Biochemist: This site poses a mixed problem. Greasy leucine, valine and tryptophan surfaces sit among arginines and glutamates, and a strand edge has backbone groups to satisfy. A binder has to cover the grease without leaving charges unpaired. The target is the type III secretion chaperone SycN from Verrucomicrobiaceae, possibly one domain of it.

Target sequence: MTSLFDETLAEFGRSIGMEGLALRENNALMLDMQRLGTLAVELIGERSEDVSISLIRQIETPDESACARLLELCHYRAPAPFPARVGWTRSGQLLFAVRMDGYLFTLPNMHQALDWLTSLHDQSSTFVRSA

Starting binder, a 77-residue minibinder: MKIPFLSSFLKKKGIVLLSWADAEEIAKKSPKLREIANEYIKEIMEILENSKKLTFKEQLDKLEDAQEKFYEKVEKA

This is the structural model for those sequences.
């Protein structure tokens, strides 16, 4: 299980020009991806058996309609390669995240997830502004 | 915690994470959990219906409270 995660992260790193990409001792990795945002990858679950993949962008405080519009983007009935989750921090960060079972954490699925998360952020840009 | 999605490093940042996908996943596990998920969804919709009376920050506070209540009920079920 752990070796599959290590292999996929190493492959992903090579695909974006970064050697030696690996989880840190807190079972998480944060990577500043210019133009895309901050990528976070974390092992989750009681036995560290699943993967959380998140893309984070700093935004200006949106107006009162943003929560409803963002939840609409993540609605489970919308066609999506992965069910998405949305979050905010008190410091003004917007987050989209997906969860995968560990056996599904492969290079093609990692790229598909990153593309999807990027698409969600891009779609949200019509009603939230980047800071 | 036995909640479907929980990120330890994102929790430290104070992130409010709203999840239709988590609510639907939990709702499938039993009729009791379906009731709990439906109450959560209803509470979210009420907050959003009143959104013009609330700032973004006020909505986040209410959504976070609703989410904490939801997870508490799921854990006890």
């Amino acid at each position: 299980m752990t070796s599959l995660f290590d292999e996929t992260l190493a492959e992903f790193g090579r695909s974006i020009g970064m050697e030696g990409l690996a989880l840190r001792e807190n079972n998480a990795l944060m990577l500043d991806m210019q133009r895309l945002g901050t990528l976070a990858v974390e092992l989750i679950g009681e036995r560290s058996e699943d993967v959380s993949i998140s893309l984070i962008r700093q935004i200006e405080t949106p107006d009162e309609s943003a929560c409803a519009r963002l939840l609409e983007l993540c609605h489970y009935r919308a066609p999506a390669p992965f069910p998405a989750r949305v979050g905010w921090t008190r410091s003004g960060q917007l987050l989209f995240a997906v969860r995968m079972d560990g056996y599904l954490f492969t290079l093609p699925n990692m790229h598909q997830a990153l593309d999807w998360l990027t698409s969600l952020h891009d779609q949200s840009s019509t009603f939230v502004r980047s800071a | 915690m036995k909640i479907p999605f929980l990120s330890s490093f994102l929790k430290k940042k104070g992130i409010v994470l709203l999840s239709w996908a988590d609510a639907e996943e939990i709702a499938k596990k039993s009729p009791k959990l379906r009731e709990i998920a439906n109450e959560y969804i209803k509470e979210i919709m009420e907050i959003l219906e009143n959104s013009k009376k609330l700032t973004f920050k006020e909505q986040l506070d209410k959504l976070e409270d609703a989410q904490e209540k939801f997870y508490e009920k799921v854990e006890k079920a």

Structural biologist: Structures and binding effects here are all computed, none measured, so take each as a prediction. Each round is judged against the reference, the best design so far. Mutations are always in the binder.

Biochemist: Take Leu10 to Ala first. Leu10, in the first helix, lies against target Leu95. Does the mutation make this binder stickier to the target?

Structural biologist: No, about equally sticky, by prediction. Ala10 has no steady contact, but binder Phe9 now reaches target Ile56 and Leu95, which may offset the lost bulk. The reference stays as it was.

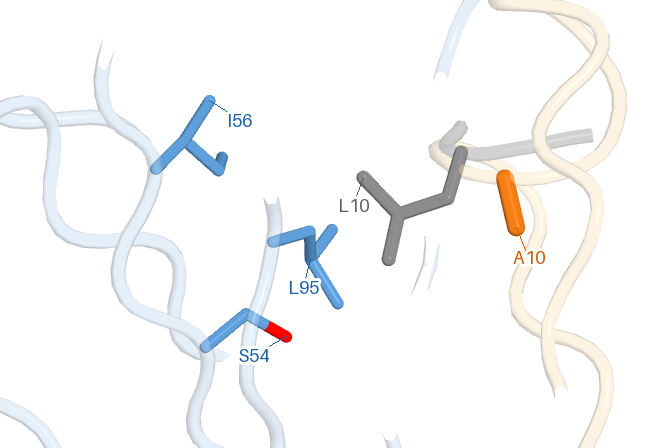
Leu10 to Ala, with the old side chain in gray, the new one in orange and target residues Ser54, Ile56 and Leu95 in blue. The close-ups each come from a single predicted structure, whose polar contacts are dashed; only those that persist from model to model count as bonds in the text.

Biochemist: Next, four together: Ser7 to His, Val16 to Met, Leu17 to Thr and Phe56 to His. Ser7 hydrogen-bonds target Glu42, Val16 pairs backbone to backbone with target Trp88, and Leu17 touches target Val86. Phe56, in the last helix, covers target Thr61, Pro62, Ala66, Cys67 and Trp88. Is binding predicted to drop?

Structural biologist: Yes, it's predicted to drop. His7 loses its partner, Thr17 shifts to target Gly87, and His56 keeps only Pro62. Met16 holds the backbone pairing and adds contact with Trp88. The more polar His56 probably suits that greasy patch less well, but the round can't separate the four. None is kept.

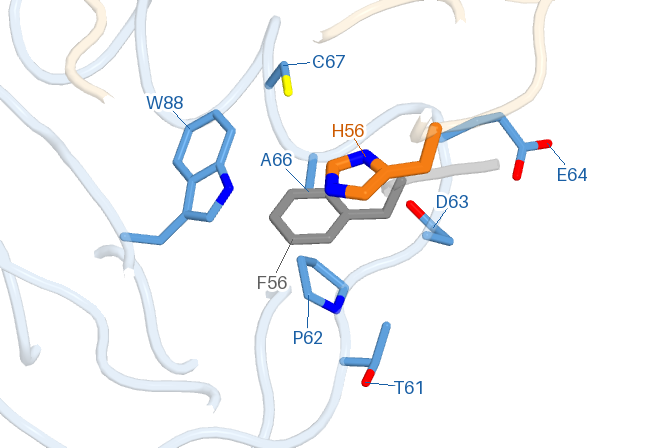
Phe56 to His, beside target residues including Thr61, Pro62, Cys67 and Trp88.

Biochemist: Now Val16 to Glu alone, on the strand that pairs with target Trp88. Is complex formation favoured or disfavoured?

Structural biologist: Strongly disfavoured, according to the prediction. The model can't place the variant dependably, so there are no new contacts to read. My inference is that a charged side chain is a poor fit beside the tryptophan. Val16 stays.

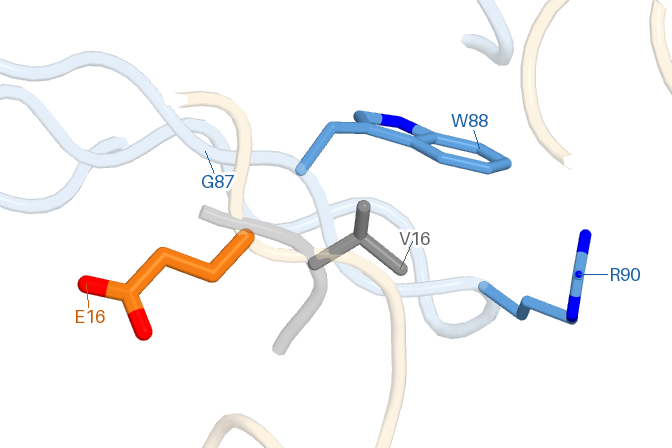
Val16 to Glu, near target Gly87, Trp88 and Arg90.

Biochemist: Suppose Leu48 to Val and Asp61 to Gln were introduced. Leu48, in the third helix, touches target Cys67, Ala68 and Leu71; Asp61, in the fourth, forms a salt bridge with target Arg90. What would happen to binding?

Structural biologist: Probably little change at all, in the model. Val48 keeps Cys67 and Ala68 but loses Leu71, while Gln61 has only a weak touch on Arg90. Valine is still greasy, which may limit the cost. The reference is unchanged.

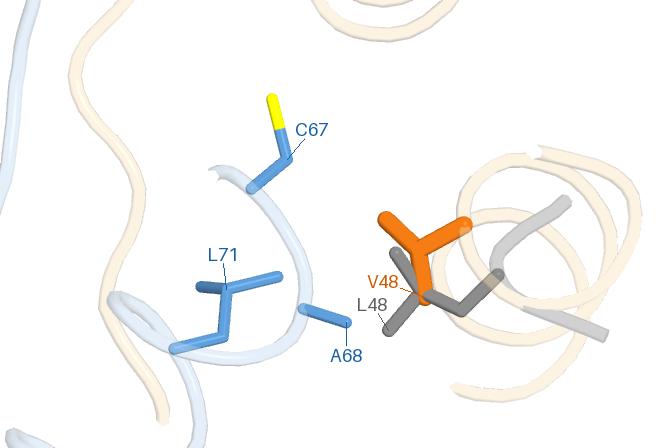
Leu48 to Val, with target residues Cys67, Ala68 and Leu71.

Biochemist: The next round has Ser19 to Asn, Ser51 to Ala, Phe56 to Arg and Glu64 to Ala. Ser19 rests on target Arg85, Ser51 sits loosely near target Glu64, Phe56 covers its greasy patch, and the binder's own Glu64 bridges to target Arg90. True or false: the binder no longer binds as well as the reference?

Structural biologist: True; it's predicted to bind far less well, and no reliable pose emerges. Arg56 would put charge where an aromatic ring sat, and Ala64 can't pair with Arg90. Either could plausibly hurt, but the round doesn't say which did. All four are dropped.

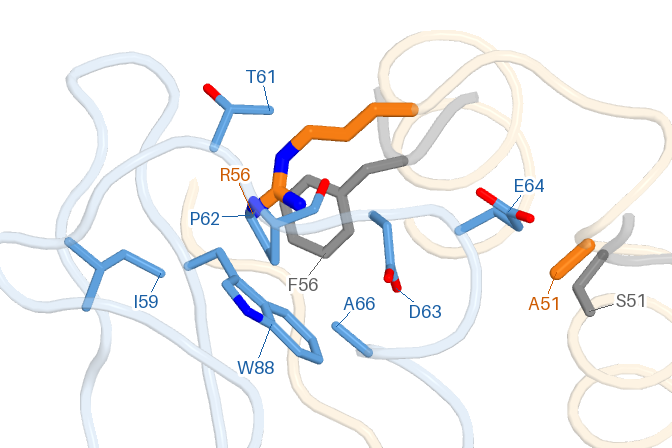
Phe56 to Arg and Ser51 to Ala, laid onto the earlier design's pose, near target residues including Pro62, Glu64 and Trp88.

Biochemist: Then Leu10 to Trp, Gly14 to Trp, Lys52 to Asn and Phe56 to Asn. Leu10 meets target Leu95; Gly14 lies loosely by target Trp88, Thr89 and Arg90; Lys52 is near target Glu64; Phe56 is as before. Does this set make the binder stickier?

Structural biologist: No, far less sticky, by prediction, again without a trustworthy pose. Two added tryptophans are a large change in size, and Asn56 is polar against grease. Those are suspicions, since the four came together. The reference stands.

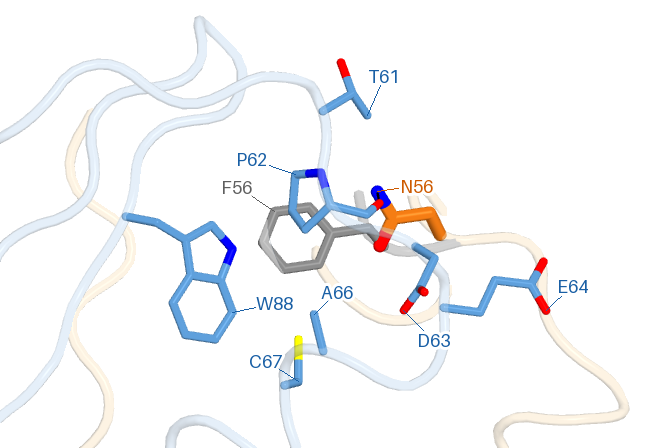
Phe56 to Asn, near target residues including Thr61, Pro62, Cys67 and Trp88.

Biochemist: Assume Lys2 to Arg, Val16 to Ala, Leu18 to Glu and Ser19 to Ala. Lys2 is loosely near target Glu46. Leu18 touches target Leu71 and Trp88 and pairs its backbone with target Val86. Val16 and Ser19 keep the roles we've described. Is binding predicted to drop?

Structural biologist: Yes, it's predicted to drop sharply, and the pose is unreliable. Glu18 would bring charge to a greasy contact, a likely problem, though the other three can't be cleared. Nothing carries forward.

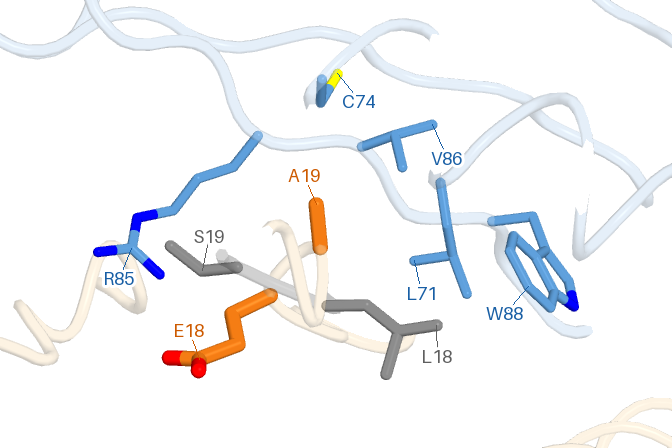
Leu18 to Glu and Ser19 to Ala, near target residues including Leu71, Arg85, Val86 and Trp88.

Biochemist: At the same strand position, Leu18 to Ile alone. Is complex formation favoured or disfavoured?

Structural biologist: Favoured, the prediction says. Ile18 keeps Leu71 and the backbone pairing with Val86 but gives up Trp88, which binder Leu63 now reaches. The contacts don't clearly explain the gain; isoleucine is equally greasy, just differently shaped. Ile18 joins the reference.

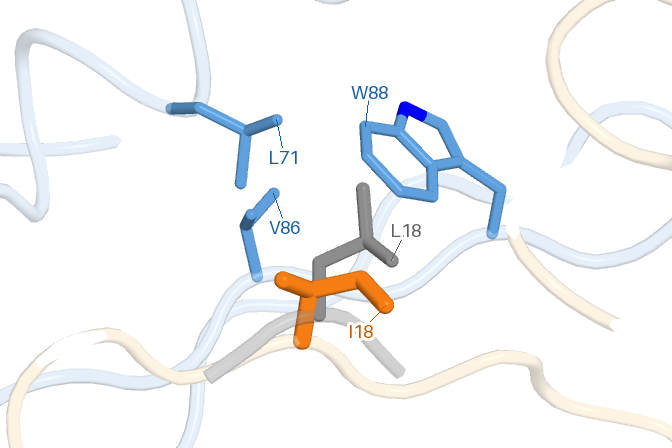
Leu18 to Ile, with target residues Leu71, Val86 and Trp88.

Biochemist: On that reference, suppose Leu17 to Phe and Leu63 to Ile. Leu17 now lies against target Arg85, and Leu63 touches target Cys67 and Trp88. What would happen to binding?

Structural biologist: It would probably weaken, by the model's estimate. Phe17 swings to target Leu95, leaving Arg85, and Ile63 keeps Cys67 but loses Trp88. The bulkier ring may disturb the fit, but the pair isn't separated. Both leucines remain.

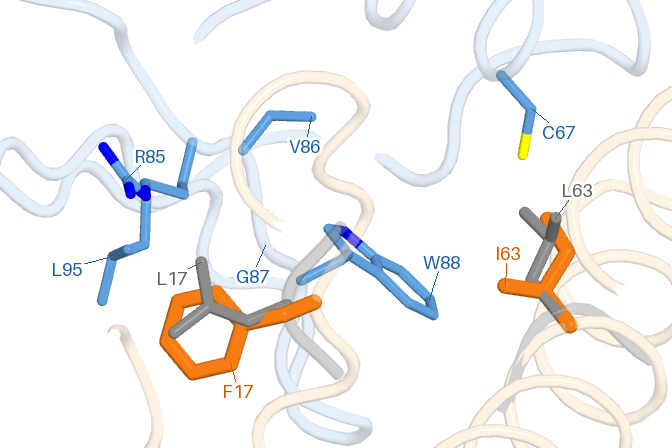
Leu17 to Phe and Leu63 to Ile, near target residues including Cys67, Arg85, Trp88 and Leu95.

Biochemist: Ala21 to Asp, in the second helix, where Ala21 touches target Pro83. True or false: the binder no longer binds as well as the reference?

Structural biologist: True, it's predicted to bind less well. Asp21 still touches Pro83, and neighbouring Asp22 gains a salt bridge with target Arg99. But binder Phe5 loses target Ile44, Ser52 and Ala97. A charge gains little from proline, which may be part of it. Ala21 stays.

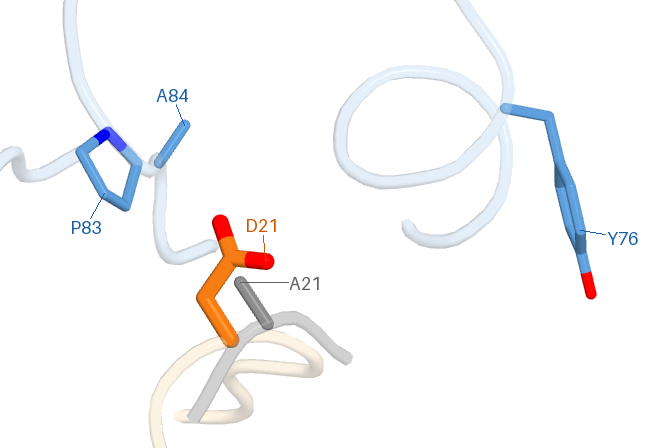
Ala21 to Asp, with target residues Tyr76, Pro83 and Ala84.

Biochemist: Next, Leu54 to Arg with Asp61 to Gln. Leu54, in a loop, only grazes target Glu64, and Asp61 bridges to target Arg90. Does this pair make the binder stickier?

Structural biologist: No, less sticky, by prediction. Arg54 still only grazes Glu64, and Gln61 swaps the salt bridge for a hydrogen bond to Arg90. Binder Gln59 also loses its bond to the backbone of target Glu64. Losing a charge pair may cost something, yet Gln61 came through an earlier pairing about level, so the blame is unsettled. Neither is kept.

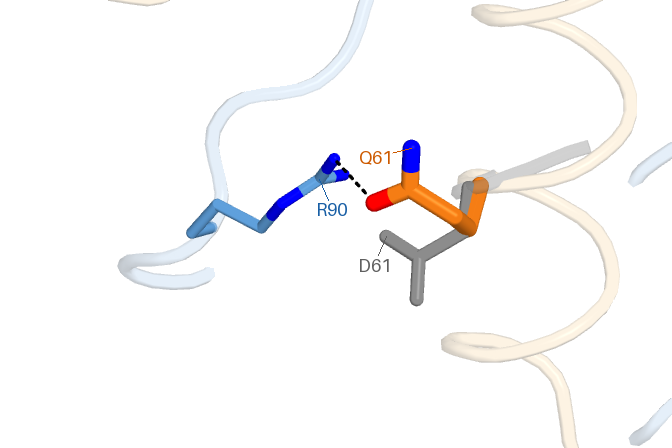
Asp61 to Gln, with target Arg90.

Biochemist: Assume Phe9 to Leu and Lys13 to Leu, both in the first helix. Phe9 touches target Ala28, Met30 and Glu42, with its backbone bonded to Glu42; Lys13 lies on Met30. Is binding predicted to drop?

Structural biologist: No, it's predicted to rise. Leu9 keeps Met30, Glu42 and the backbone bond, and Leu13 still covers Met30. An uncharged side chain probably suits methionine better than lysine did, though the two changes share any credit. Both join Ile18 in the reference.

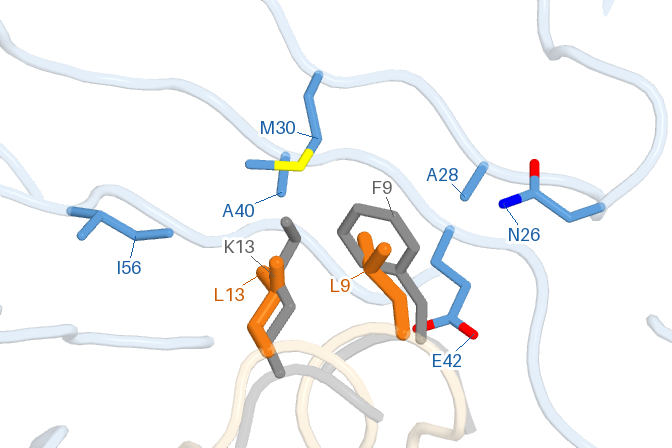
Phe9 to Leu and Lys13 to Leu, near target residues including Ala28, Met30 and Glu42.

Biochemist: Now Leu13 to Asn and Ile18 to Phe. Leu13 sits on target Met30; Ile18 touches target Leu71 and Trp88 and pairs with Val86. Is complex formation favoured or disfavoured?

Structural biologist: Strongly disfavoured, in the prediction. Asn13 leaves Met30 for a faint touch on target Thr89 and Arg90. Phe18 keeps Leu71 and the backbone pairing but loses Trp88. Polar Asn13 and bulky Phe18 are both plausible culprits. The reference holds.

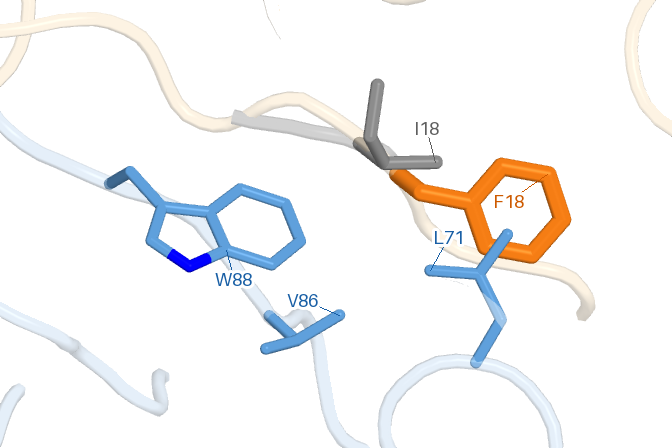
Ile18 to Phe, with target residues Leu71, Val86 and Trp88.

Biochemist: Suppose Trp20 to Tyr alone. Trp20, in the second helix, touches target Leu71, His75 and Tyr76 and hydrogen-bonds the backbone of target Cys74. What would happen to binding?

Structural biologist: It would probably weaken a great deal, the model says. Tyr20 keeps all three side-chain neighbours but not the bond to Cys74, whose loss may explain much of the drop. Trp20 stays.

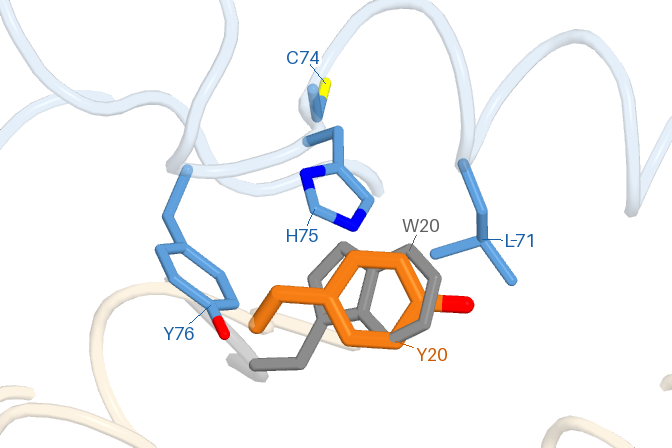
Trp20 to Tyr, with target residues Leu71, Cys74, His75 and Tyr76.

Biochemist: The same Trp20 to Tyr, now with Ile15 to Val, Ser51 to Ala and Gln59 to Leu. Ile15 touches target Gly87, Thr89 and Leu95; Ser51 is loosely near target Glu64; Gln59 bonds the backbone of Glu64 and touches Cys67. True or false: the binder no longer binds as well as the reference?

Structural biologist: False; it's predicted to bind better now. Tyr20 again lacks the Cys74 bond. Val15 keeps Gly87 and Leu95, Ala51 settles against Glu64, and Leu59 loses its hydrogen bond. Since Tyr20 alone looked costly, its three companions seem to outweigh it, but the contacts don't show how. All four enter the reference.

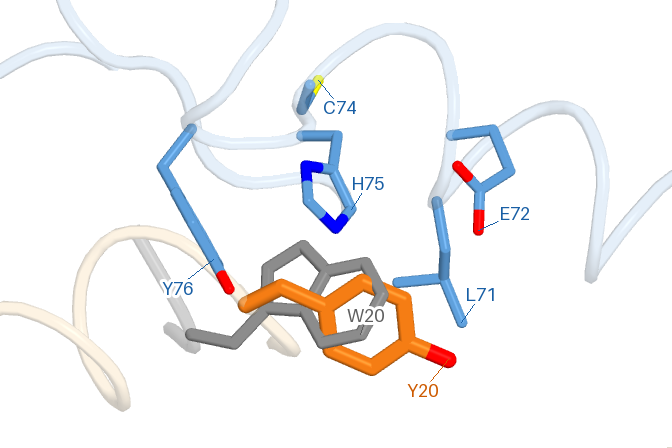
Trp20 to Tyr in the four-mutation variant, near target residues including Leu71, Cys74, His75 and Tyr76.

Biochemist: Ser7 to Asp, with Ala51 back to Ser. Ser7 hydrogen-bonds target Glu42, and Ala51 touches target Glu64. Does this make the binder stickier?

Structural biologist: No, far less sticky, by prediction. Asp7 gains a salt bridge with target Arg85 and a hydrogen bond to Ser52, but sits near Glu42, a like charge. Ser51 still touches Glu64. Binder Pro4 loses its backbone bond to target Arg99, and Phe5 loses Ile44 and Ser52. Repulsion from Glu42 may contribute, though the two mutations aren't separated. Ser7 and Ala51 stay.

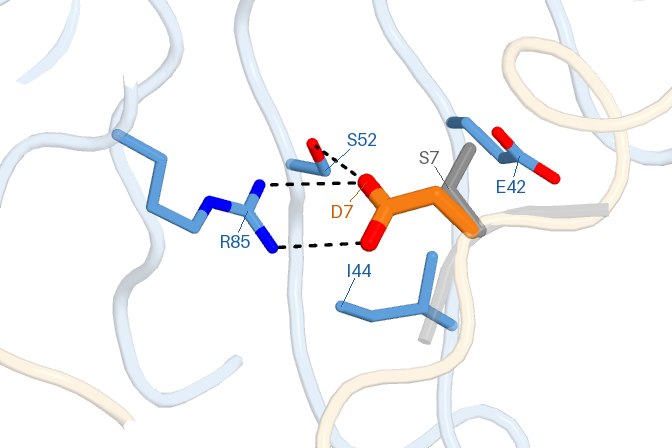
Ser7 to Asp, with target residues Glu42, Ile44, Ser52 and Arg85.

Biochemist: So which design is the overall best?

Structural biologist: The one carrying Leu9, Leu13, Val15, Ile18, Tyr20, Ala51 and Leu59, predicted to bind far better than the start.

Best design: MKIPFLSSLLKKLGVVLISYADAEEIAKKSPKLREIANEYIKEIMEILENAKKLTFKELLDKLEDAQEKFYEKVEKA

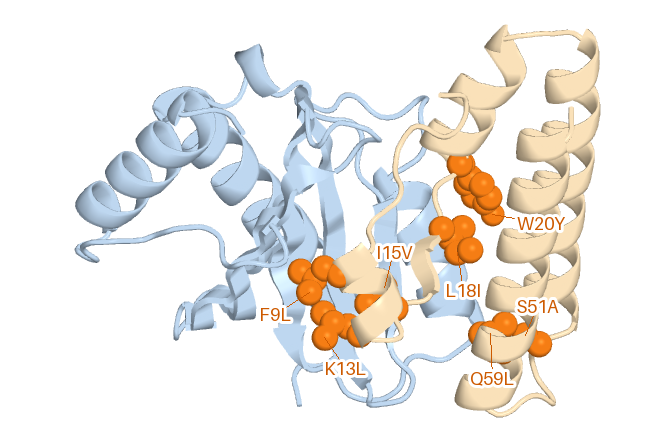
The whole final complex, target in pale blue and binder in pale orange, with side chains that differ from the start as orange spheres.

Biochemist: What does this target want from a binder?

Structural biologist: The predictions favor a greasy strand with its backbone pairing intact. Isoleucine at 18 is the clearest gain, and valine at 16 should not become glutamate. Leucines at 9 and 13 suit the Met30 area as a pair. Position 56 appears to want phenylalanine over target Pro62 and Trp88: histidine, arginine and asparagine all appeared in losing sets, though never alone.

Biochemist: And the polar positions?

Structural biologist: Keep Ser7 small and neutral near target Glu42; histidine and aspartate there came only in losing sets. Asp22 pairs with target Arg85, and Asp61 and the binder's Glu64 with Arg90, though glutamine at 61 gave mixed results. Position 20 wants an aromatic: tyrosine is costly alone but acceptable with its companions, and tryptophan alongside them is untested. Ala21 should stay uncharged, while position 10 tolerates alanine. Above all, avoid putting charge against the greasy strand contacts.